A helical protein face that mixes aromatic and aliphatic side chains with hydroxyls, an amide and an arginine poses a double problem: a binder must cover the nonpolar groups without depriving the polar ones of partners. Such a site, on a DUF4250 domain-containing protein from Clostridium, was the target for a series of variants of a 90-residue minibinder.

Target sequence: MIIDKDQIRNMNPYILLSLVNTKLRDEFENLKDFCKTYDLKEDEIITKMKTIDYKYDSEINQFTSI

Starting binder sequence: SKEERKIIAILEALENEEDVFLFIKDEPRTAYRKGKSPFFLSVLSEFLKEHPKKVEMFVKVLDKYERENEFPDYLKEVKEEVKKVYKEVQ

Folding the sequences together gives this model.
């Protein structure tokens, strides 16, 4: 699946959570590398995940519930 | 519980087979790694009994995933539970 800014803005945040966590677990060492690869801003993803009470945990490279 | 409500919120958001595909790649593995597969399966089973239309999506996606990919034991458990619910809601 290809991810871009418009897709991020329109995707249900719970679905986006599953997509991003899978990619981080399988393909990327950190959120920065994920965002660089897909031409995304970290702050946009972090902010969107906060709306459903998830935060990025760099120790496990996953968004986790607050 | 907070963990149960989190899983339910994700399940409620699933609208199509692509959403279900993304879900099965994430939440079952997360539960398995935490040693919480029985809890996860119980929440999933109870949810699907209340949402029979979603059961068919899960059956279709899990069958396709199994045909096209390696199918780890934790997904076999998900498939068994989903198929059990599928029979019950017929």
């Amino acid at each position: 699946m290809i991810i871009d800014k418009d897709q991020i803005r329109n995707m249900n945040p719970y679905i986006l959570l599953s997509l991003v966590n899978t990619k981080l677990r399988d393909e990327f060492e950190n959120l920065k590398d994920f965002c660089k690869t897909y031409d995304l801003k970290e702050d946009e993803i972090i902010t969107k995940m906060k709306t459903i009470d998830y935060k990025y945990d760099s120790e496990i490279n996953q968004f986790t519930s607050i | 519980s907070k963990e149960e409500r989190k899983i339910i919120a994700i399940l409620e958001a699933l609208e199509n087979e692509e959403d279900v595909f993304l879900f099965i790649k994430d939440e079952p593995r997360t539960a398995y790694r935490k040693g919480k597969s029985p809890f996860f399966l119980s929440v999933l089973s109870e949810f699907l009994k209340e949402h029979p239309k979603k059961v068919e999506m899960f059956v279709k996606v899990l069958d396709k995933y199994e045909r096209e990919n390696e199918f780890p034991d934790y997904l076999k458990e998900v498939k068994e539970e989903v198929k059990k619910v599928y029979k019950e809601v017929q």

All structures were predicted, and each effect came from comparing computed interfaces rather than from measurement. The binder faced the target with its first two helices. Each step mutated the parent, meaning the best design up to that point.

Step 1 made K6R and A9K in the binder's first helix, where Lys6 had rested against target Tyr54 and Ala9 against target Tyr14. What followed was a large enhancement of predicted binding. Both contacts persisted, Arg6 added a hydrogen bond to target Tyr54, and binder Asp26 gained one to target Ser18. The guanidinium group and the longer chain at position 9 may have engaged the tyrosines more fully, although their contributions were not separated. Both mutations were carried forward.

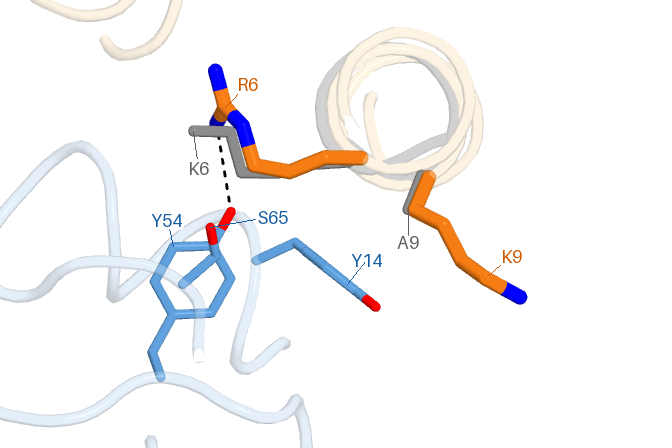
K6R and A9K near target Tyr14, Tyr54 and Ser65, with old side chains gray, new ones orange and target residues blue. These views use one predicted model apiece and draw its polar contacts as dashes; the description keeps to bonds found in a majority of the models.

Step 2 combined D19I and L22V in the second helix, where Asp19 had contacted target Ile15 and Leu22 target Leu19. Predicted association was strongly disfavored relative to the parent. The variant could not be placed reliably on the target, so contacts offered no explanation.

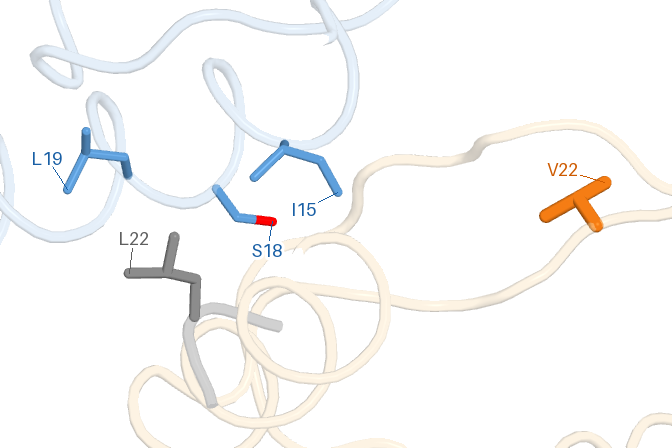
L22V, overlaid on the parent's pose, near target Ile15, Ser18 and Leu19.

Step 3 introduced L14I and K25Q. Binder Leu14, in a loop, had grazed target Ile15, and Lys25, in the second helix, had lain against target Thr22. The swap gave a stronger predicted binder, which became the parent. Ile14 remained peripheral, and Gln25 only brushed target Thr22 and Arg25. Binder Ala13 gained contact with target Ile15, while binder Asp26 lost its hydrogen bond to target Ser18. Closer seating of Ala13 or less positive charge near target Arg25 may have helped.

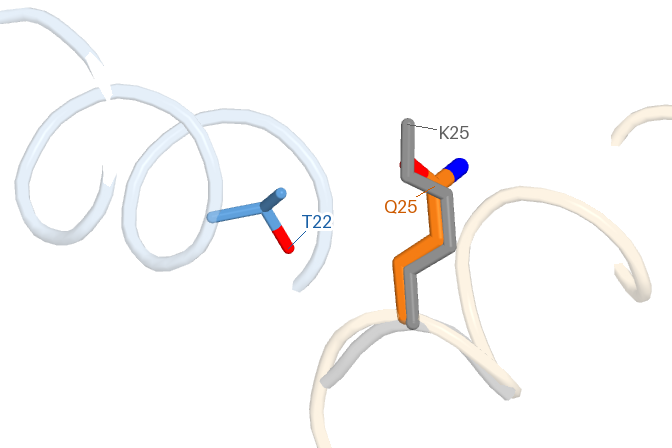
K25Q beside target Thr22.

Step 4 paired R6H with L22R. Binder Arg6 had hydrogen-bonded to target Tyr54, and Leu22 had nestled against target Met1 and Leu19. In the prediction, the mutant looked like a large step backward. No dependable pose emerged; a charge on a nonpolar patch and a shorter side chain at position 6 were both plausible liabilities.

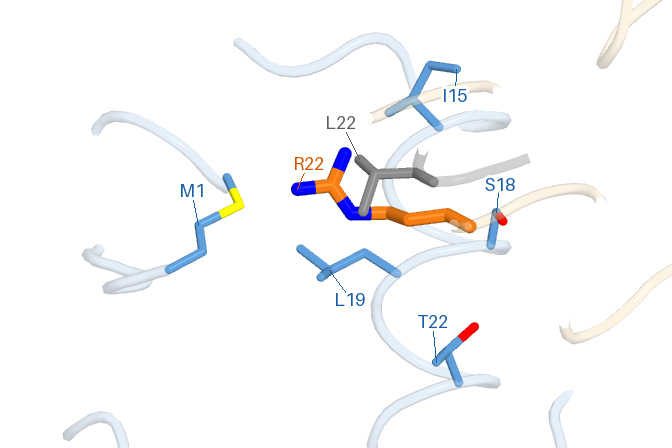
L22R among target Met1, Ile15, Ser18, Leu19 and Thr22.

Step 5 made L22I alone, again replacing the leucine that met target Met1 and Leu19. The result was severe impairment of computed binding, with no well-defined complex. Because the two residues are isomers, shape probably mattered beyond hydrophobicity: isoleucine branches closer to the backbone and is somewhat less suited to a helix.

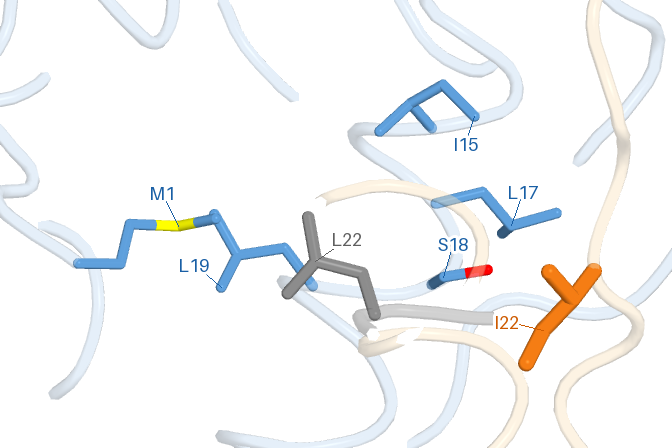
L22I, overlaid on the parent's pose, near target Met1, Ile15 and Leu19.

Step 6 combined I10M and D26Q. Binder Ile10, in the first helix, had touched target Tyr14; Asp26, in the second, had touched target Ser18 and formed a salt bridge with target Arg25. Modelled association was far less favorable than for the parent. Met10 kept the tyrosine contact, but Gln26 instead hydrogen-bonded to target Gln62. Binder Arg6 lost its hydrogen bond and Ala13 its contact with target Tyr14, suggesting a disturbance that spanned both helices.

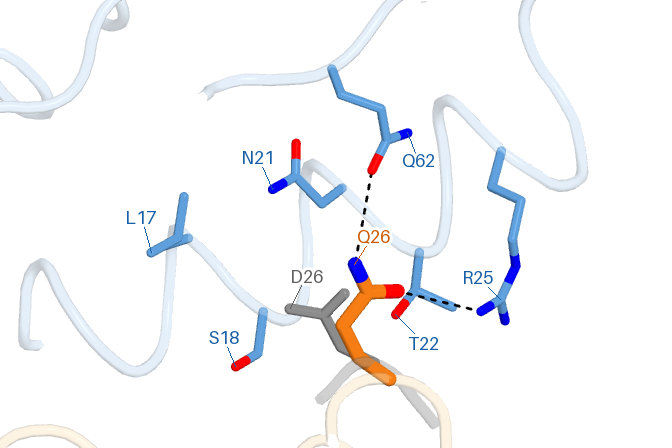
D26Q near target Ser18, Asn21, Arg25 and Gln62.

Step 7 introduced R6Q and Q25V, replacing the arginine bonded to target Tyr54 and the glutamine that skimmed target Thr22 and Arg25. These swaps left a much weaker predicted binder. Its placement was too uncertain to reveal which mutation was responsible.

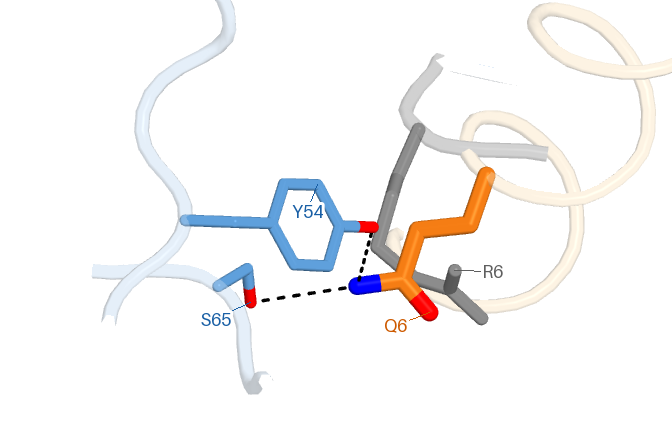
R6Q beside target Tyr54 and Ser65.

Step 8 made K9F and D19A, where binder Lys9 had lain on target Tyr14 and Asp19 on target Ile15. As modelled, the mutant looked like a major setback. Both new residues retained those partners, and binder Asp26 regained a hydrogen bond to target Ser18. However, target Arg25 lost its polar links to binder Asp26 and Thr30, and binder Arg29 lost its salt bridge to the target's own Asp26. The second helix may have shifted without adequate compensation.

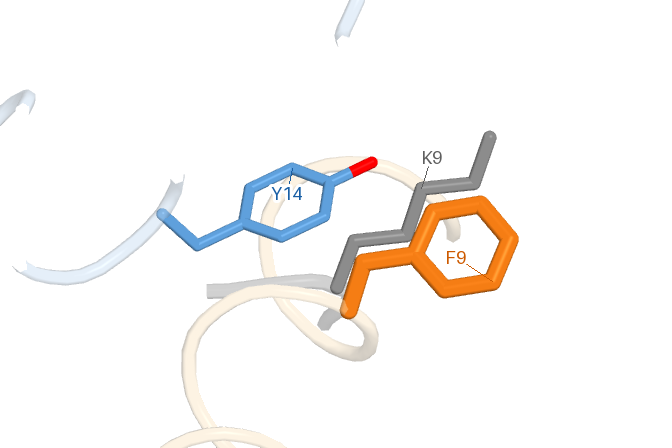
K9F beside target Tyr14.

Step 9 paired K9Y with R29Q. Binder Lys9 had contacted target Tyr14, while Arg29, in the second helix, had lain against target Arg25 and paired with target Asp26. The predicted consequence for binding was impairment. Tyr9 and Gln29 still met target Tyr14 and Arg25, respectively. Relief of the repulsion between arginines may not have repaid the lost salt bridge, though the ring at position 9 could also have contributed.

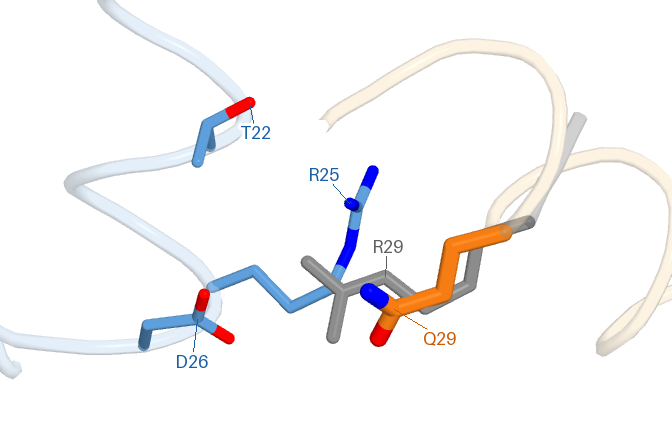
R29Q near target Thr22, Arg25 and Asp26.

Step 10 made D26E and R33K in the second helix. Binder Asp26 had engaged target Ser18 and Arg25, and Arg33 had stood near that same arginine. Computed association was heavily disfavored against the parent. Glu26 lay on target Thr22, Lys33 paired with target Asp26, and binder Glu27 bonded to target Ser18. Binder Lys2 and Ala13 lost their links to target Ile66 and Tyr14, so conserving charge apparently did not conserve alignment.

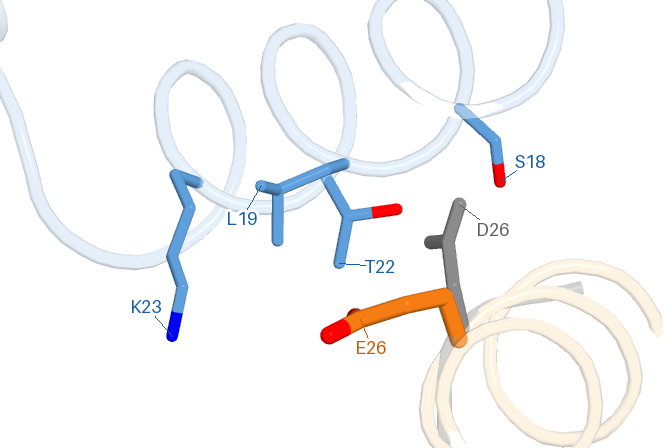
D26E, with the parent overlaid on the variant's pose, near target Ser18, Leu19, Thr22 and Lys23.

Step 11 introduced K2F at the start of the first helix, where Lys2 had hydrogen-bonded to the backbone of target Ile66. The swap left an about equally good predicted binder, and the parent was retained. Phe2 leaned on target Ser65, perhaps trading one modest edge contact for another.

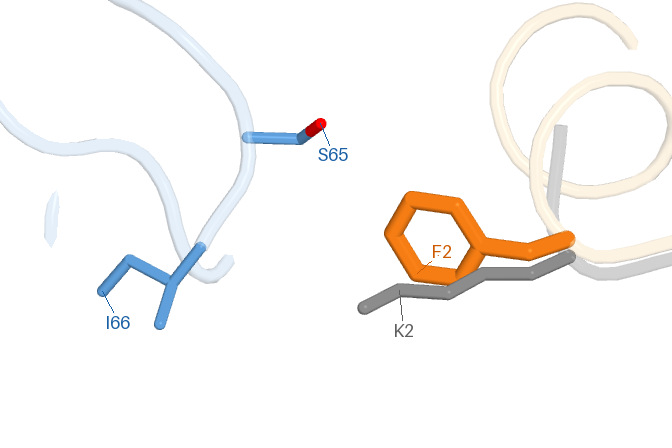
K2F beside target Ser65 and Ile66.

Step 12 made I10R, replacing the isoleucine that touched target Tyr14. The mutant looked like an improvement in predicted binding and became the parent. Arg10 kept that contact, reached target Leu17 and hydrogen-bonded to target Ser18; its long aliphatic stem and polar tip probably suited this mixed surface. Binder Gln25 settled against target Thr22, and binder Asp26 bonded to target Asn21. The salt bridges of binder Asp26 and Arg29 and the hydrogen bond of binder Thr30 disappeared, so these were apparently replaceable.

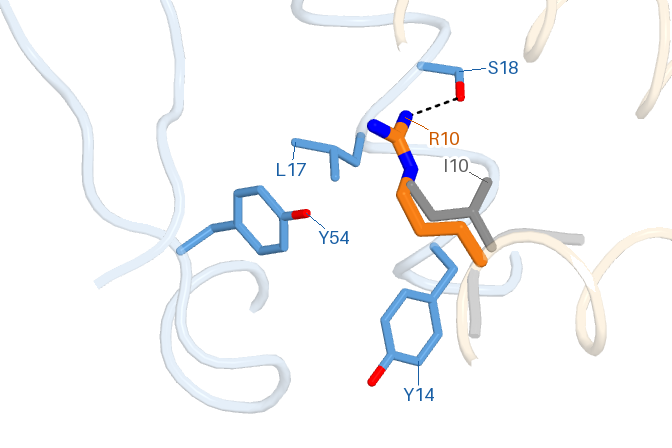
I10R among target Tyr14, Leu17, Ser18 and Tyr54.

Step 13 introduced R6P at the arginine that lay against and hydrogen-bonded to target Tyr54. Impairment of modelled binding followed. Pro6 scarcely reached the tyrosine and could not donate a hydrogen bond; it may also have strained the first helix.

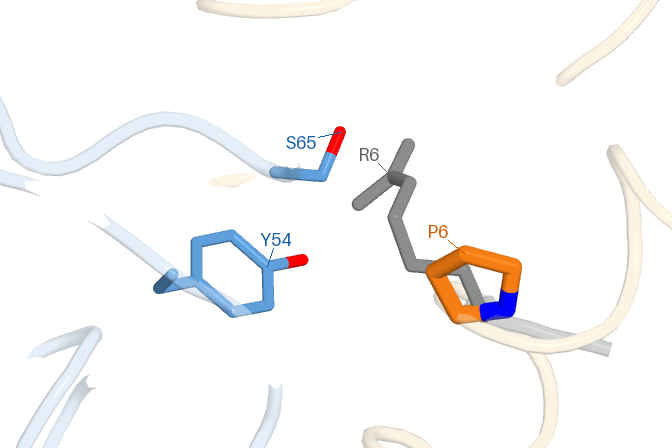
R6P beside target Tyr54 and Ser65.

Step 14 combined E18Y and D19M in the second helix, where Glu18 had met target Met1 and Asp19 target Ile15. Association was predicted to be strongly disfavored relative to the parent. Both replacements kept their partners, and binder Ala13 lost contact with target Tyr14. These small changes did not explain so large a decline.

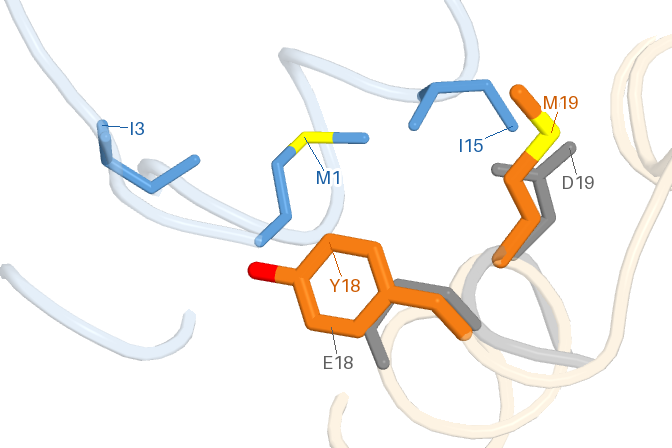
E18Y and D19M near target Met1, Ile3 and Ile15.

Step 15 paired K2W with R10W. Binder Lys2 had bonded to the backbone of target Ile66, and Arg10 had spanned target Tyr14, Leu17 and Ser18. The two tryptophans left a far weaker predicted binder with no trustworthy pose. Since position 2 had tolerated phenylalanine, position 10 was the likelier cause, although neither mutation was tested alone.

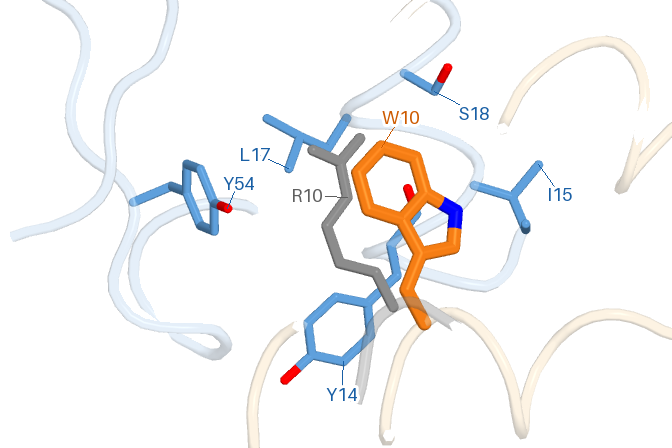
R10W among target Tyr14, Ile15, Leu17, Ser18 and Tyr54.

Step 16 made L22N and R29D, where binder Leu22 had covered target Met1 and Leu19 and Arg29 had adjoined target Arg25. The mutant looked like a step backward in computed binding. It adopted a different pose, with Asn22 hydrogen-bonded to target Arg25 and Asp29 lacking a consistent partner. Loss of the nonpolar anchor may have let the binder move.

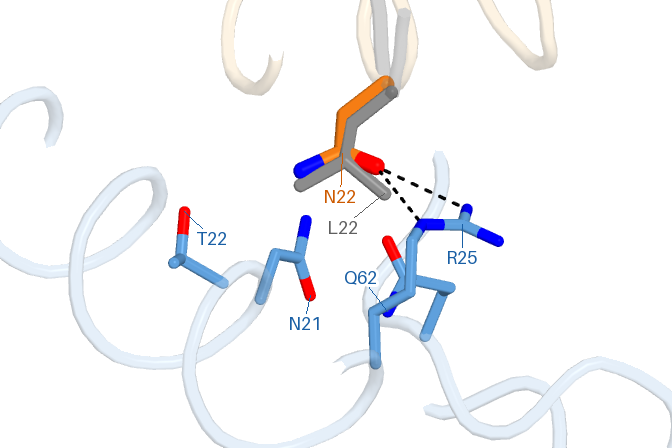
L22N, with the parent overlaid on the variant's pose, near target Asn21, Thr22, Arg25 and Gln62.

The best design overall came from step 12 and carried K6R, A9K, I10R, L14I and K25Q. Its interface was modelled with confidence, and its predicted binding ranked far above that of the start.

Final binder sequence: SKEERRIIKRLEAIENEEDVFLFIQDEPRTAYRKGKSPFFLSVLSEFLKEHPKKVEMFVKVLDKYERENEFPDYLKEVKEEVKKVYKEVQ

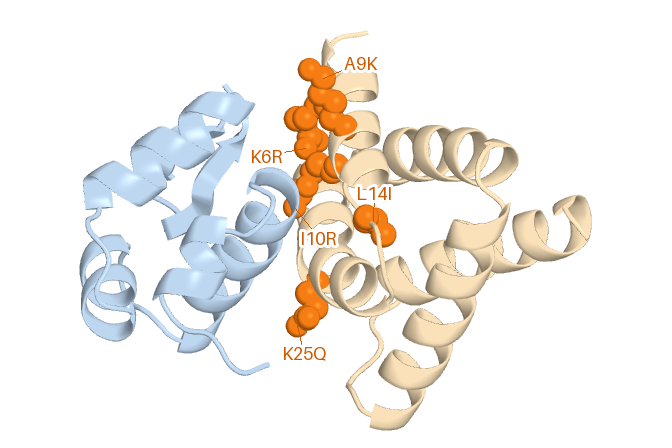
The final complex, with the target pale blue, the binder pale orange and side chains that differ from the start as orange spheres.

Overall, the predictions favored long side chains with polar tips on the binder's first helix: Arg6 against target Tyr54, Arg10 across target Tyr14, Leu17 and Ser18, and, less certainly, Lys9 on target Tyr14. The small binder Ala13 fitted against target Tyr14 and Ile15, while position 2 accepted lysine or phenylalanine. On the second helix, the clearest preference was for leucine at position 22, facing target Met1 and Leu19. Polar binder residues surrounded it: Glu18 and Asp19 at target Met1 and Ile15, Gln25 at target Thr22, Asp26 at target Ser18 and Asn21, and Arg29 at target Arg25. Support for these came only from paired mutations.

The predictions argued against proline at binder position 6 and against even a conservative replacement of Leu22. More tentatively, they disfavored aromatic rings at binder positions 9, 10 and 18, nonpolar residues at 19, and longer side chains at 26.